Tuning a nanobody against Weissella XerC

Our target comes from the tyrosine recombinase XerC of Weissella: MFDYIERFLDYLKVERQYSDDTQRAYKSDIYEFVQFLGETNDQDETVDLTAVTALDVRVFLSHLYERGDSTRTIARKVSSLRSFYEFLERNDAIDHNPFEGVQLKKRGNICHAIL

Our starting binder is a nanobody of 124 residues: QVQLVESGGGLVQPGGSLRLSCAASGFTFEFSVEGWFRQDPGKEREFVAALVVDARLTAYADSVKGRFTISRDNAKNTLYLQMNNPKPEDTAVYYCARGEEPSHVKRASEYEYWGQGTQVTVSS

Predicted starting complex, target first:
Amino acid sequence: MFDYIERFLDYLKVERQYSDDTQRAYKSDIYEFVQFLGETNDQDETVDLTAVTALDVRVFLSHLYERGDSTRTIARKVSSLRSFYEFLERNDAIDHNPFEGVQLKKRGNICHAIL
Amino acid sequence: QVQLVESGGGLVQPGGSLRLSCAASGFTFEFSVEGWFRQDPGKEREFVAALVVDARLTAYADSVKGRFTISRDNAKNTLYLQMNNPKPEDTAVYYCARGEEPSHVKRASEYEYWGQGTQVTVSS
Repeated sequence: MFDYIERFLDYLKVERQYSDDTQRAYKSDIYEFVQFLGETNDQDETVDLTAVTALDVRVFLSHLYERGDSTRTIARKVSSLRSFYEFLERNDAIDHNPFEGVQLKKRGNICHAIL
Repeated sequence: QVQLVESGGGLVQPGGSLRLSCAASGFTFEFSVEGWFRQDPGKEREFVAALVVDARLTAYADSVKGRFTISRDNAKNTLYLQMNNPKPEDTAVYYCARGEEPSHVKRASEYEYWGQGTQVTVSS
């Protein structure tokens, strides 16, 4: 599982030549998602990043919303994770990006995940 | 500050088993990876295994896959390495380590905190 994270981070560094700060932001967002998936696993199952479902994504976004993250912060994290899953899809690790088509609409001060 | 203390090293016969422990104290708020490295005198530290804290995402060196198991007891803040079927080439000083969101979990330079080490000797 670390292989996909490392390959993506190497891609950002080598191919995209992103700044260290940008790489750190992507890395932090991925680690947060991984730890969230691990913490919500009641059966002590190993996290499999290639088996993430649309439900997993909705639960994660609801968690960020309930924690009080701003709409801007949630949108940035969704963008980071969508880019990671696009990389996995391009490399044939998954068939469908579970973050593709996620749209965030602000209703009052609360972010609502759709799709 | 994070402090790491290894224990459980010693002499083991080939085909036996040994369990190493690493008691951690200090912060647990960061996205952390805990790992085991080993070192022969005069050589660089070699990666053995790593685990994302609270996520059970693991990595192993090819040389130990299927024989060693990394695990964690979160209530005790303790990392373990179960060493089954050890070989003479597994003889080394074993270190536990903790890193903040390493980009490459197999690289020792990505880990900020280290224990003092515990000797494992696999007799022939």

The site is mostly helical, with a loop running from target Gln43 to Val47. Target Phe2 meets the binder's Val33, Val52, Leu57, Ala59 and Val105, while target Tyr31 meets the binder's Phe31, Val33, Glu101 and Pro102. The target's Glu6, Asp10, Lys27 and Gln35 take part in hydrogen bonds.

Nothing here has been measured: the structures and all effects on binding are a model's predictions. Numbering runs sequentially along each chain, not by an antibody scheme. Each variant is made from, and compared with, the best design so far, which we call the template.

We begin in CDR2 with V52L, and the predicted effect is neutral. Valine rests against target Phe2, whereas the longer leucine reaches target Tyr31 and Val34 instead. It looks like an even trade of hydrophobic contacts, and the template keeps valine.

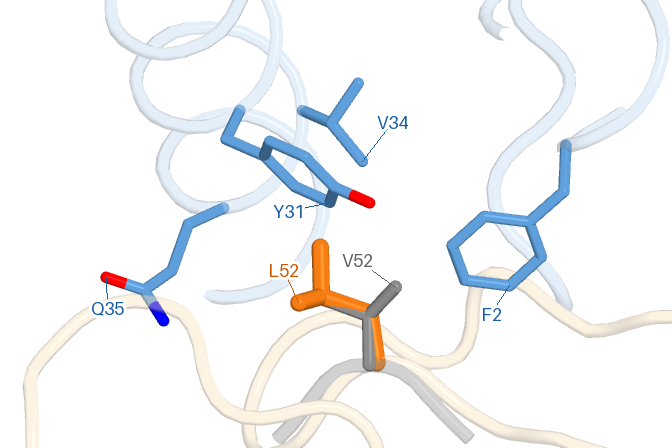
V52L with target Phe2, Tyr31, Val34 and Gln35, showing the old side chain in gray, the new one in orange and the target's residues in blue. Only one of the repeated predictions is pictured each time, with dashes for its possible hydrogen bonds; only those that persist from model to model count as bonds in the text.

With E101M, in CDR3, the modelled interface improves. Both residues lie against target Lys27, Ser28 and Tyr31 and hydrogen-bond to that lysine through their backbone. Since the partners are the same, methionine probably helps by covering this surface without burying a charge. It joins the template.

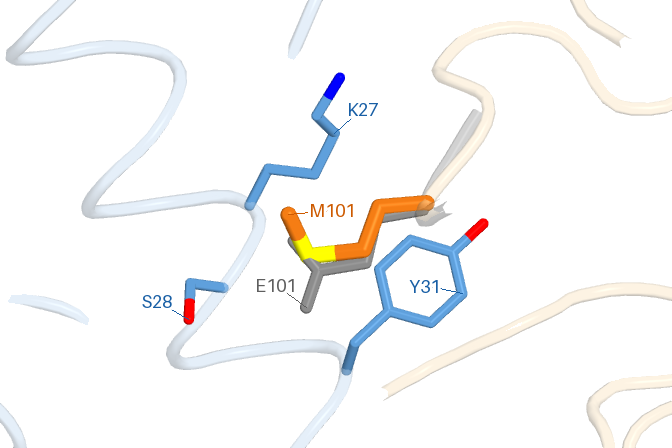
E101M beside target Lys27, Ser28 and Tyr31.

Next door, P102I has a strongly negative predicted effect. The proline's backbone hydrogen-bonds to target Tyr31, and with isoleucine the model cannot place the binder reliably. Proline's ring restricts the backbone, so it may hold CDR3 in the shape that this bond requires. Proline stays.

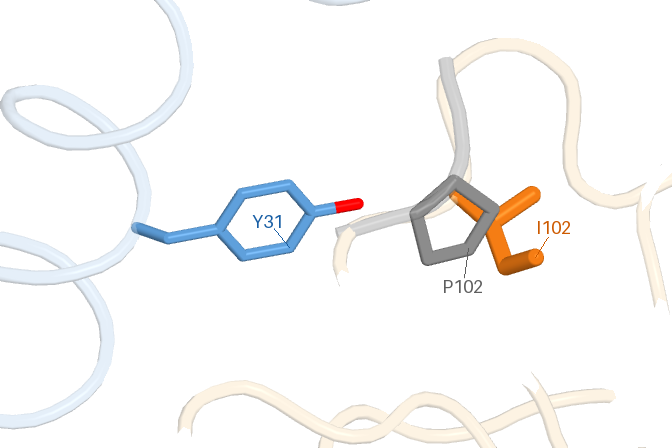
P102I beside target Tyr31.

In CDR1, the E30N variant is superior by the score. Neither glutamate nor asparagine keeps a consistent contact with the target, so the contacts do not explain the gain. The template now carries Asn30 along with Met101.

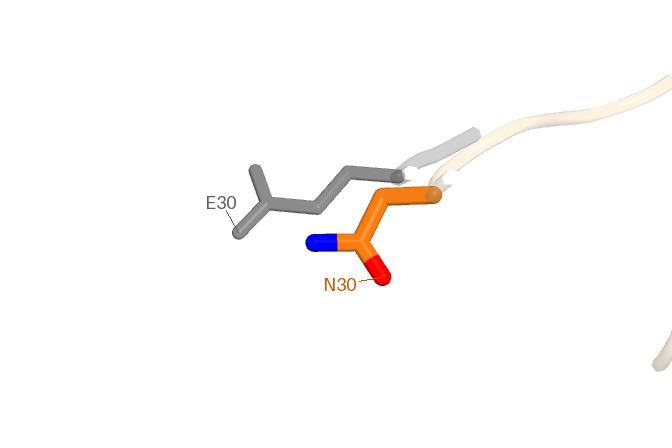
E30N, with no target residue near enough to be drawn.

P102W brings in a large aromatic ring, and the modelled interface deteriorates sharply. Where proline offers its backbone bond to target Tyr31, tryptophan yields no convincing complex. Bulk may contribute, but loss of the proline constraint would account for isoleucine as well. We keep the template.

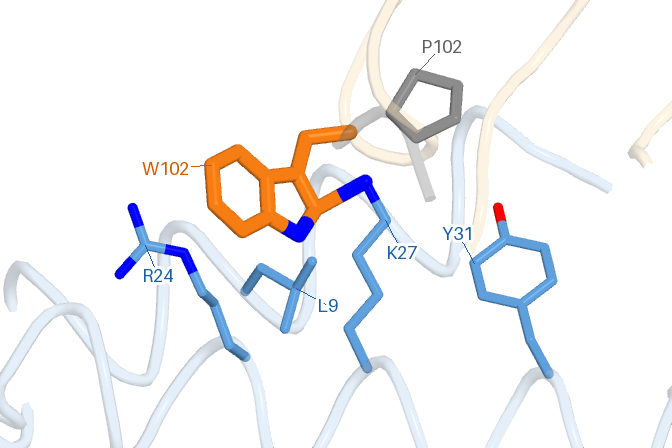
P102W among target Leu9, Arg24, Lys27 and Tyr31.

One step along CDR3, S103Q has a negative predicted effect. Serine hydrogen-bonds to target Lys27. Glutamine gives that up, touching target Leu9 and bonding to target Asp10. The new contacts apparently do not make up for serine's fit, so serine remains.

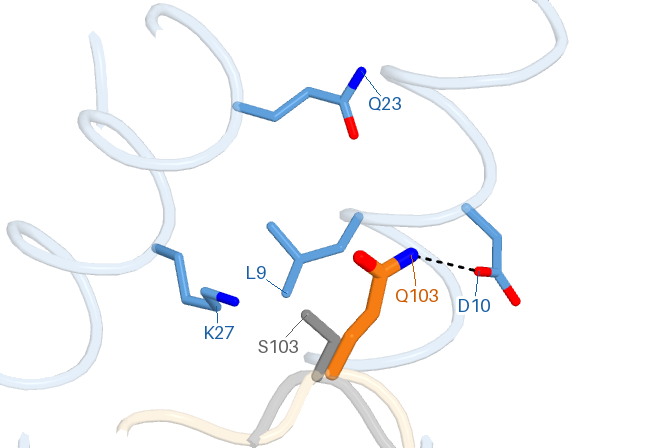
S103Q among target Leu9, Asp10, Gln23 and Lys27.

Back in CDR1, V33M is far inferior by the score. Valine sits against target Tyr31, while the methionine variant has no dependable bound arrangement. The space may suit a short, branched side chain and leave no room for a long one. Valine is retained.

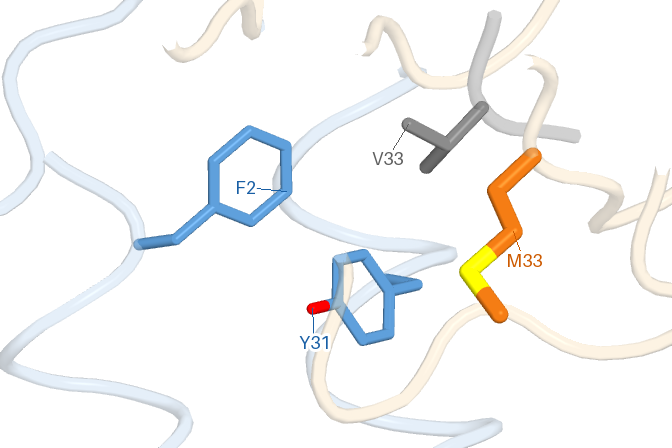
V33M with target Phe2 and Tyr31.

For A55P, in CDR2, the predicted effect is strongly negative. Alanine nestles against target Val34, and with proline the binder's placement becomes uncertain. Proline removes a backbone NH and limits the backbone angles, which plausibly distorts this turn. Alanine stays.

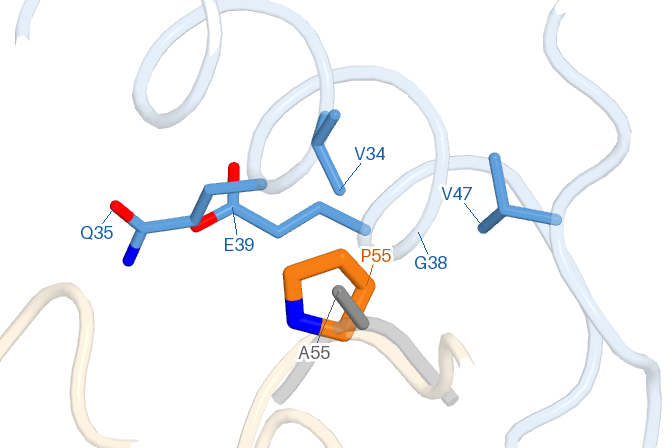
A55P near target Val34, Gln35, Gly38, Glu39 and Val47.

T58S, also in CDR2, leaves the modelled interface about as good as before. Threonine only grazes target Phe2 and Thr46, and serine grazes Phe2 alone. The missing methyl group seems to matter little, and the template is unchanged.

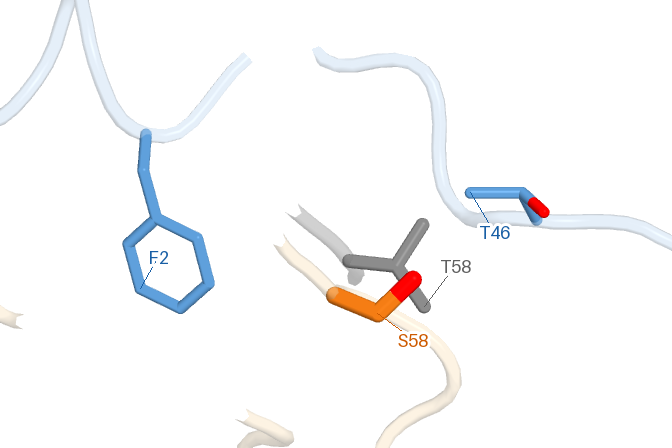
T58S with target Phe2 and Thr46.

Now take P102G, where the modelled interface deteriorates severely. Proline's backbone bond to target Tyr31 again gives way to a complex the model cannot settle. Glycine has no bulk, so crowding cannot explain all three replacements, and the likelier common cause is losing proline's ring. We keep it.

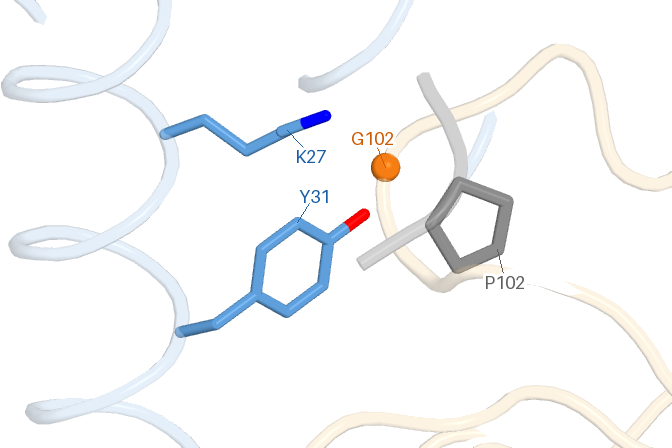
P102G beside target Lys27 and Tyr31.

The S103W variant is far inferior by the score and is set aside. Serine bonds to target Lys27, but with tryptophan no trustworthy docking emerges. A large, rigid ring probably cannot fit where that small hydroxyl sits.

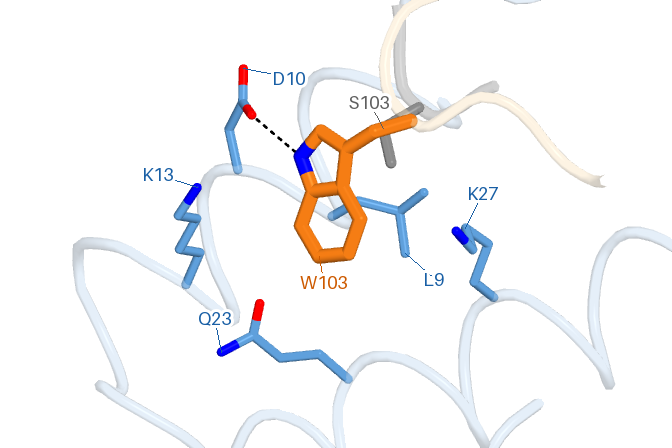
S103W among target Leu9, Asp10, Lys13, Gln23 and Lys27.

At the same position, S103Y has a negative predicted effect, though less so than tryptophan. Tyrosine leans on target Leu9 and Lys27 but lacks serine's hydrogen bond to the lysine. Added packing seems a poor exchange for a compact polar contact, and serine stays.

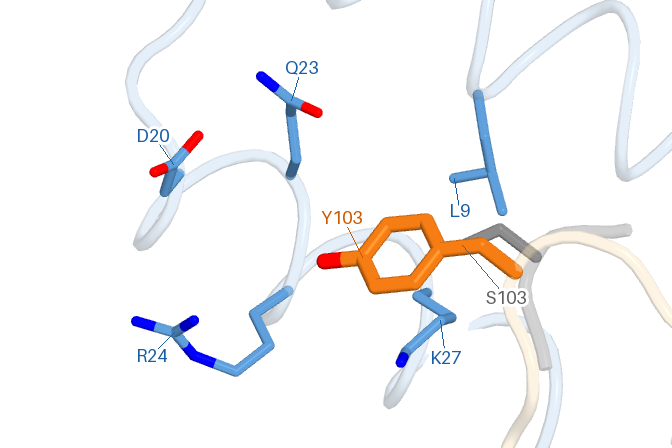
S103Y among target Leu9, Asp20, Gln23, Arg24 and Lys27.

In CDR2, A59E comes out roughly level by the score. Alanine and glutamate both touch target Phe2, which suggests that this position can take extra length and charge without profiting from them. The template keeps alanine.

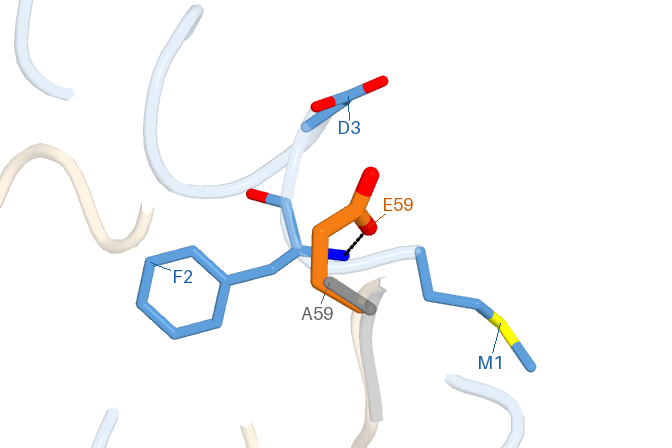
A59E near target Met1, Phe2 and Asp3.

With F31R, in CDR1, the predicted effect is neutral. The binder's phenylalanine lies against target Tyr31, Glu32 and Gln35. Arginine still meets that tyrosine and glutamine, forms a salt bridge with target Glu32 and hydrogen-bonds to target Ser28. Binder Ala55 also gains contact with target Gln35. The cost of stripping water from charged groups may cancel these additions, and arginine is not adopted.

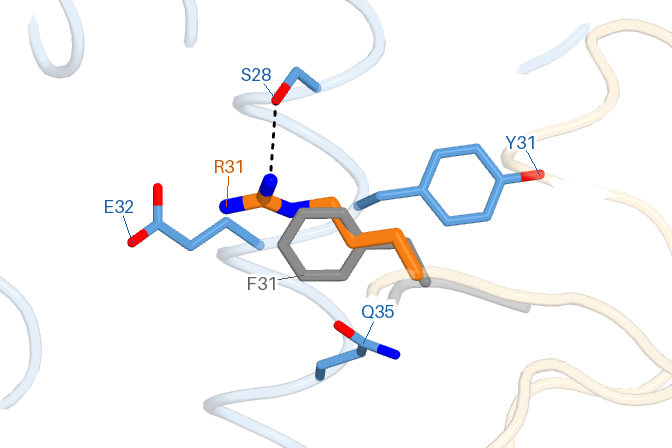
F31R with target Ser28, Tyr31, Glu32 and Gln35.

When we make S103N, the modelled interface deteriorates. Yet asparagine preserves the hydrogen bond to target Lys27 and adds contact with target Leu9, so that bond alone is not enough. Every replacement tried here is larger than serine, which points to size as the shared problem. Serine remains.

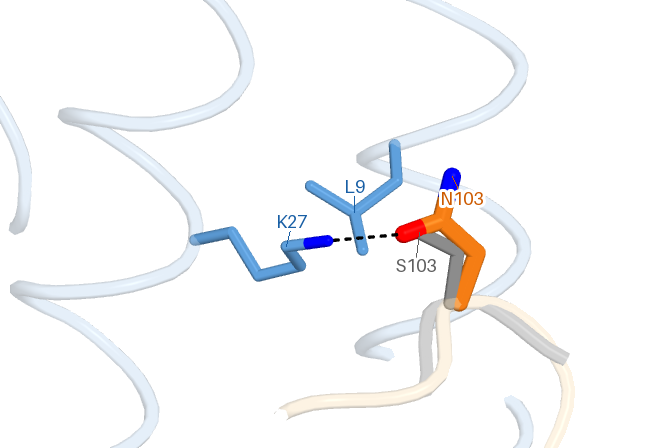
S103N beside target Leu9 and Lys27.

The V33T variant is inferior by the score. Threonine has nearly valine's shape, with a hydroxyl in place of a methyl, but it only brushes target Tyr31, where valine makes firm contact. Together with the methionine result, this suggests a need for both compactness and hydrophobicity. We keep valine.

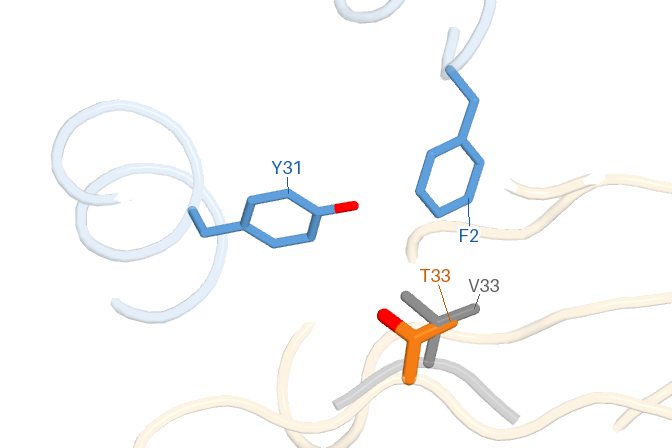
V33T with target Phe2 and Tyr31.

For F31M, the predicted effect is positive. Methionine keeps phenylalanine's contacts with target Tyr31 and Glu32 but lets go of target Gln35. That glutamine now gains a hydrogen bond with the backbone of binder Asn30 and a contact with binder Val52. A slimmer, flexible side chain may let its neighbours settle closer. Met31 enters the template.

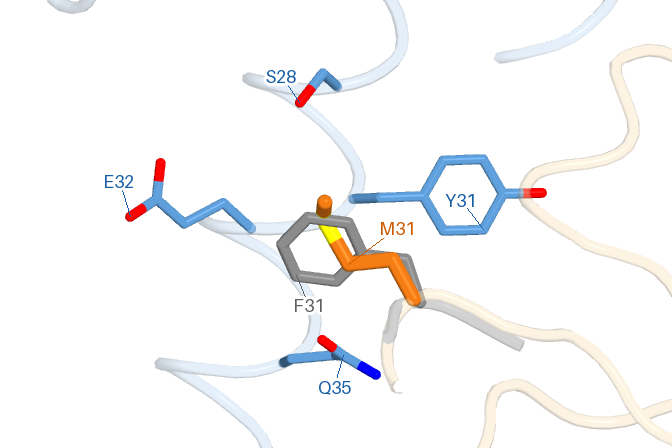
F31M with target Ser28, Tyr31, Glu32 and Gln35.

With M101A, the modelled interface deteriorates greatly. Alanine retains the backbone bond to target Lys27 and still touches that lysine and target Tyr31, but it loses target Ser28. Elsewhere, binder Met31 shifts from target Glu32 to Ser28, and binder Ala55 picks up target Gln35, while binder Val33 and Val52 lose target Phe2 and Val34, respectively. Methionine's length thus appears to support packing across the interface, and it stays.

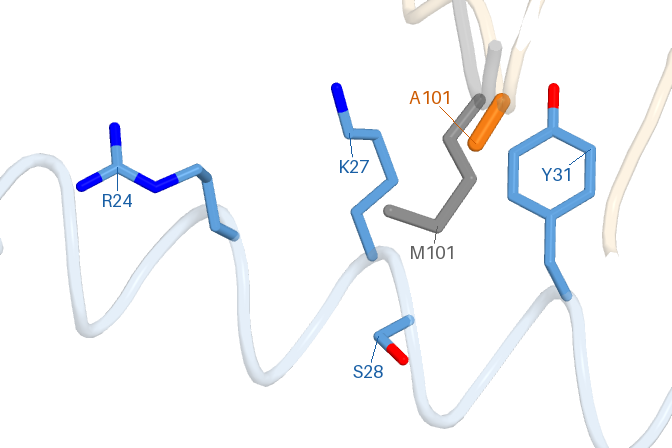
M101A among target Arg24, Lys27, Ser28 and Tyr31.

The best design overall is therefore E30N+F31M+E101M: QVQLVESGGGLVQPGGSLRLSCAASGFTFNMSVEGWFRQDPGKEREFVAALVVDARLTAYADSVKGRFTISRDNAKNTLYLQMNNPKPEDTAVYYCARGEMPSHVKRASEYEYWGQGTQVTVSS

It is far superior to the starting nanobody by the score, although its predicted interface is only moderately confident.

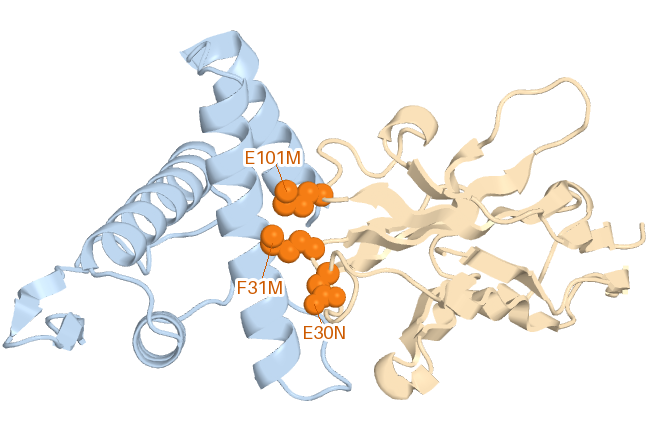
The whole final complex, with the target in pale blue, the binder in pale orange and the side chains of E30N+F31M+E101M as orange spheres.

So what does this target want from a binder? The predictions favor hydrophobic cover for two aromatic residues: binder Met31, Val33, Val52 and Met101 around target Tyr31, and binder Val33, Val52, Leu57, Ala59 and Val105 around target Phe2. Hydrogen bonds complete the modelled interface. The binder's backbone engages target Gln35 from positions 30 and 53, Lys27 from 101, Tyr31 from 102 and Glu6 from 105. Binder His104 bonds to target Asp10, and binder Arg56 to the target's loop, though neither is tested by substitution.

Among the side chains tried on the binder, the predictions favor long, flexible methionine at 31 and 101, compact hydrophobic valine at 33, alanine at 55, proline at 102 and small polar serine at 103. They also prefer asparagine to glutamate at 30, for reasons that remain unclear, and are indifferent to the substitutions tried at 52, 58 and 59. They argue against replacing Pro102, putting proline at 55, enlarging Ser103, making Val33 longer or polar, and trimming Met101 to alanine.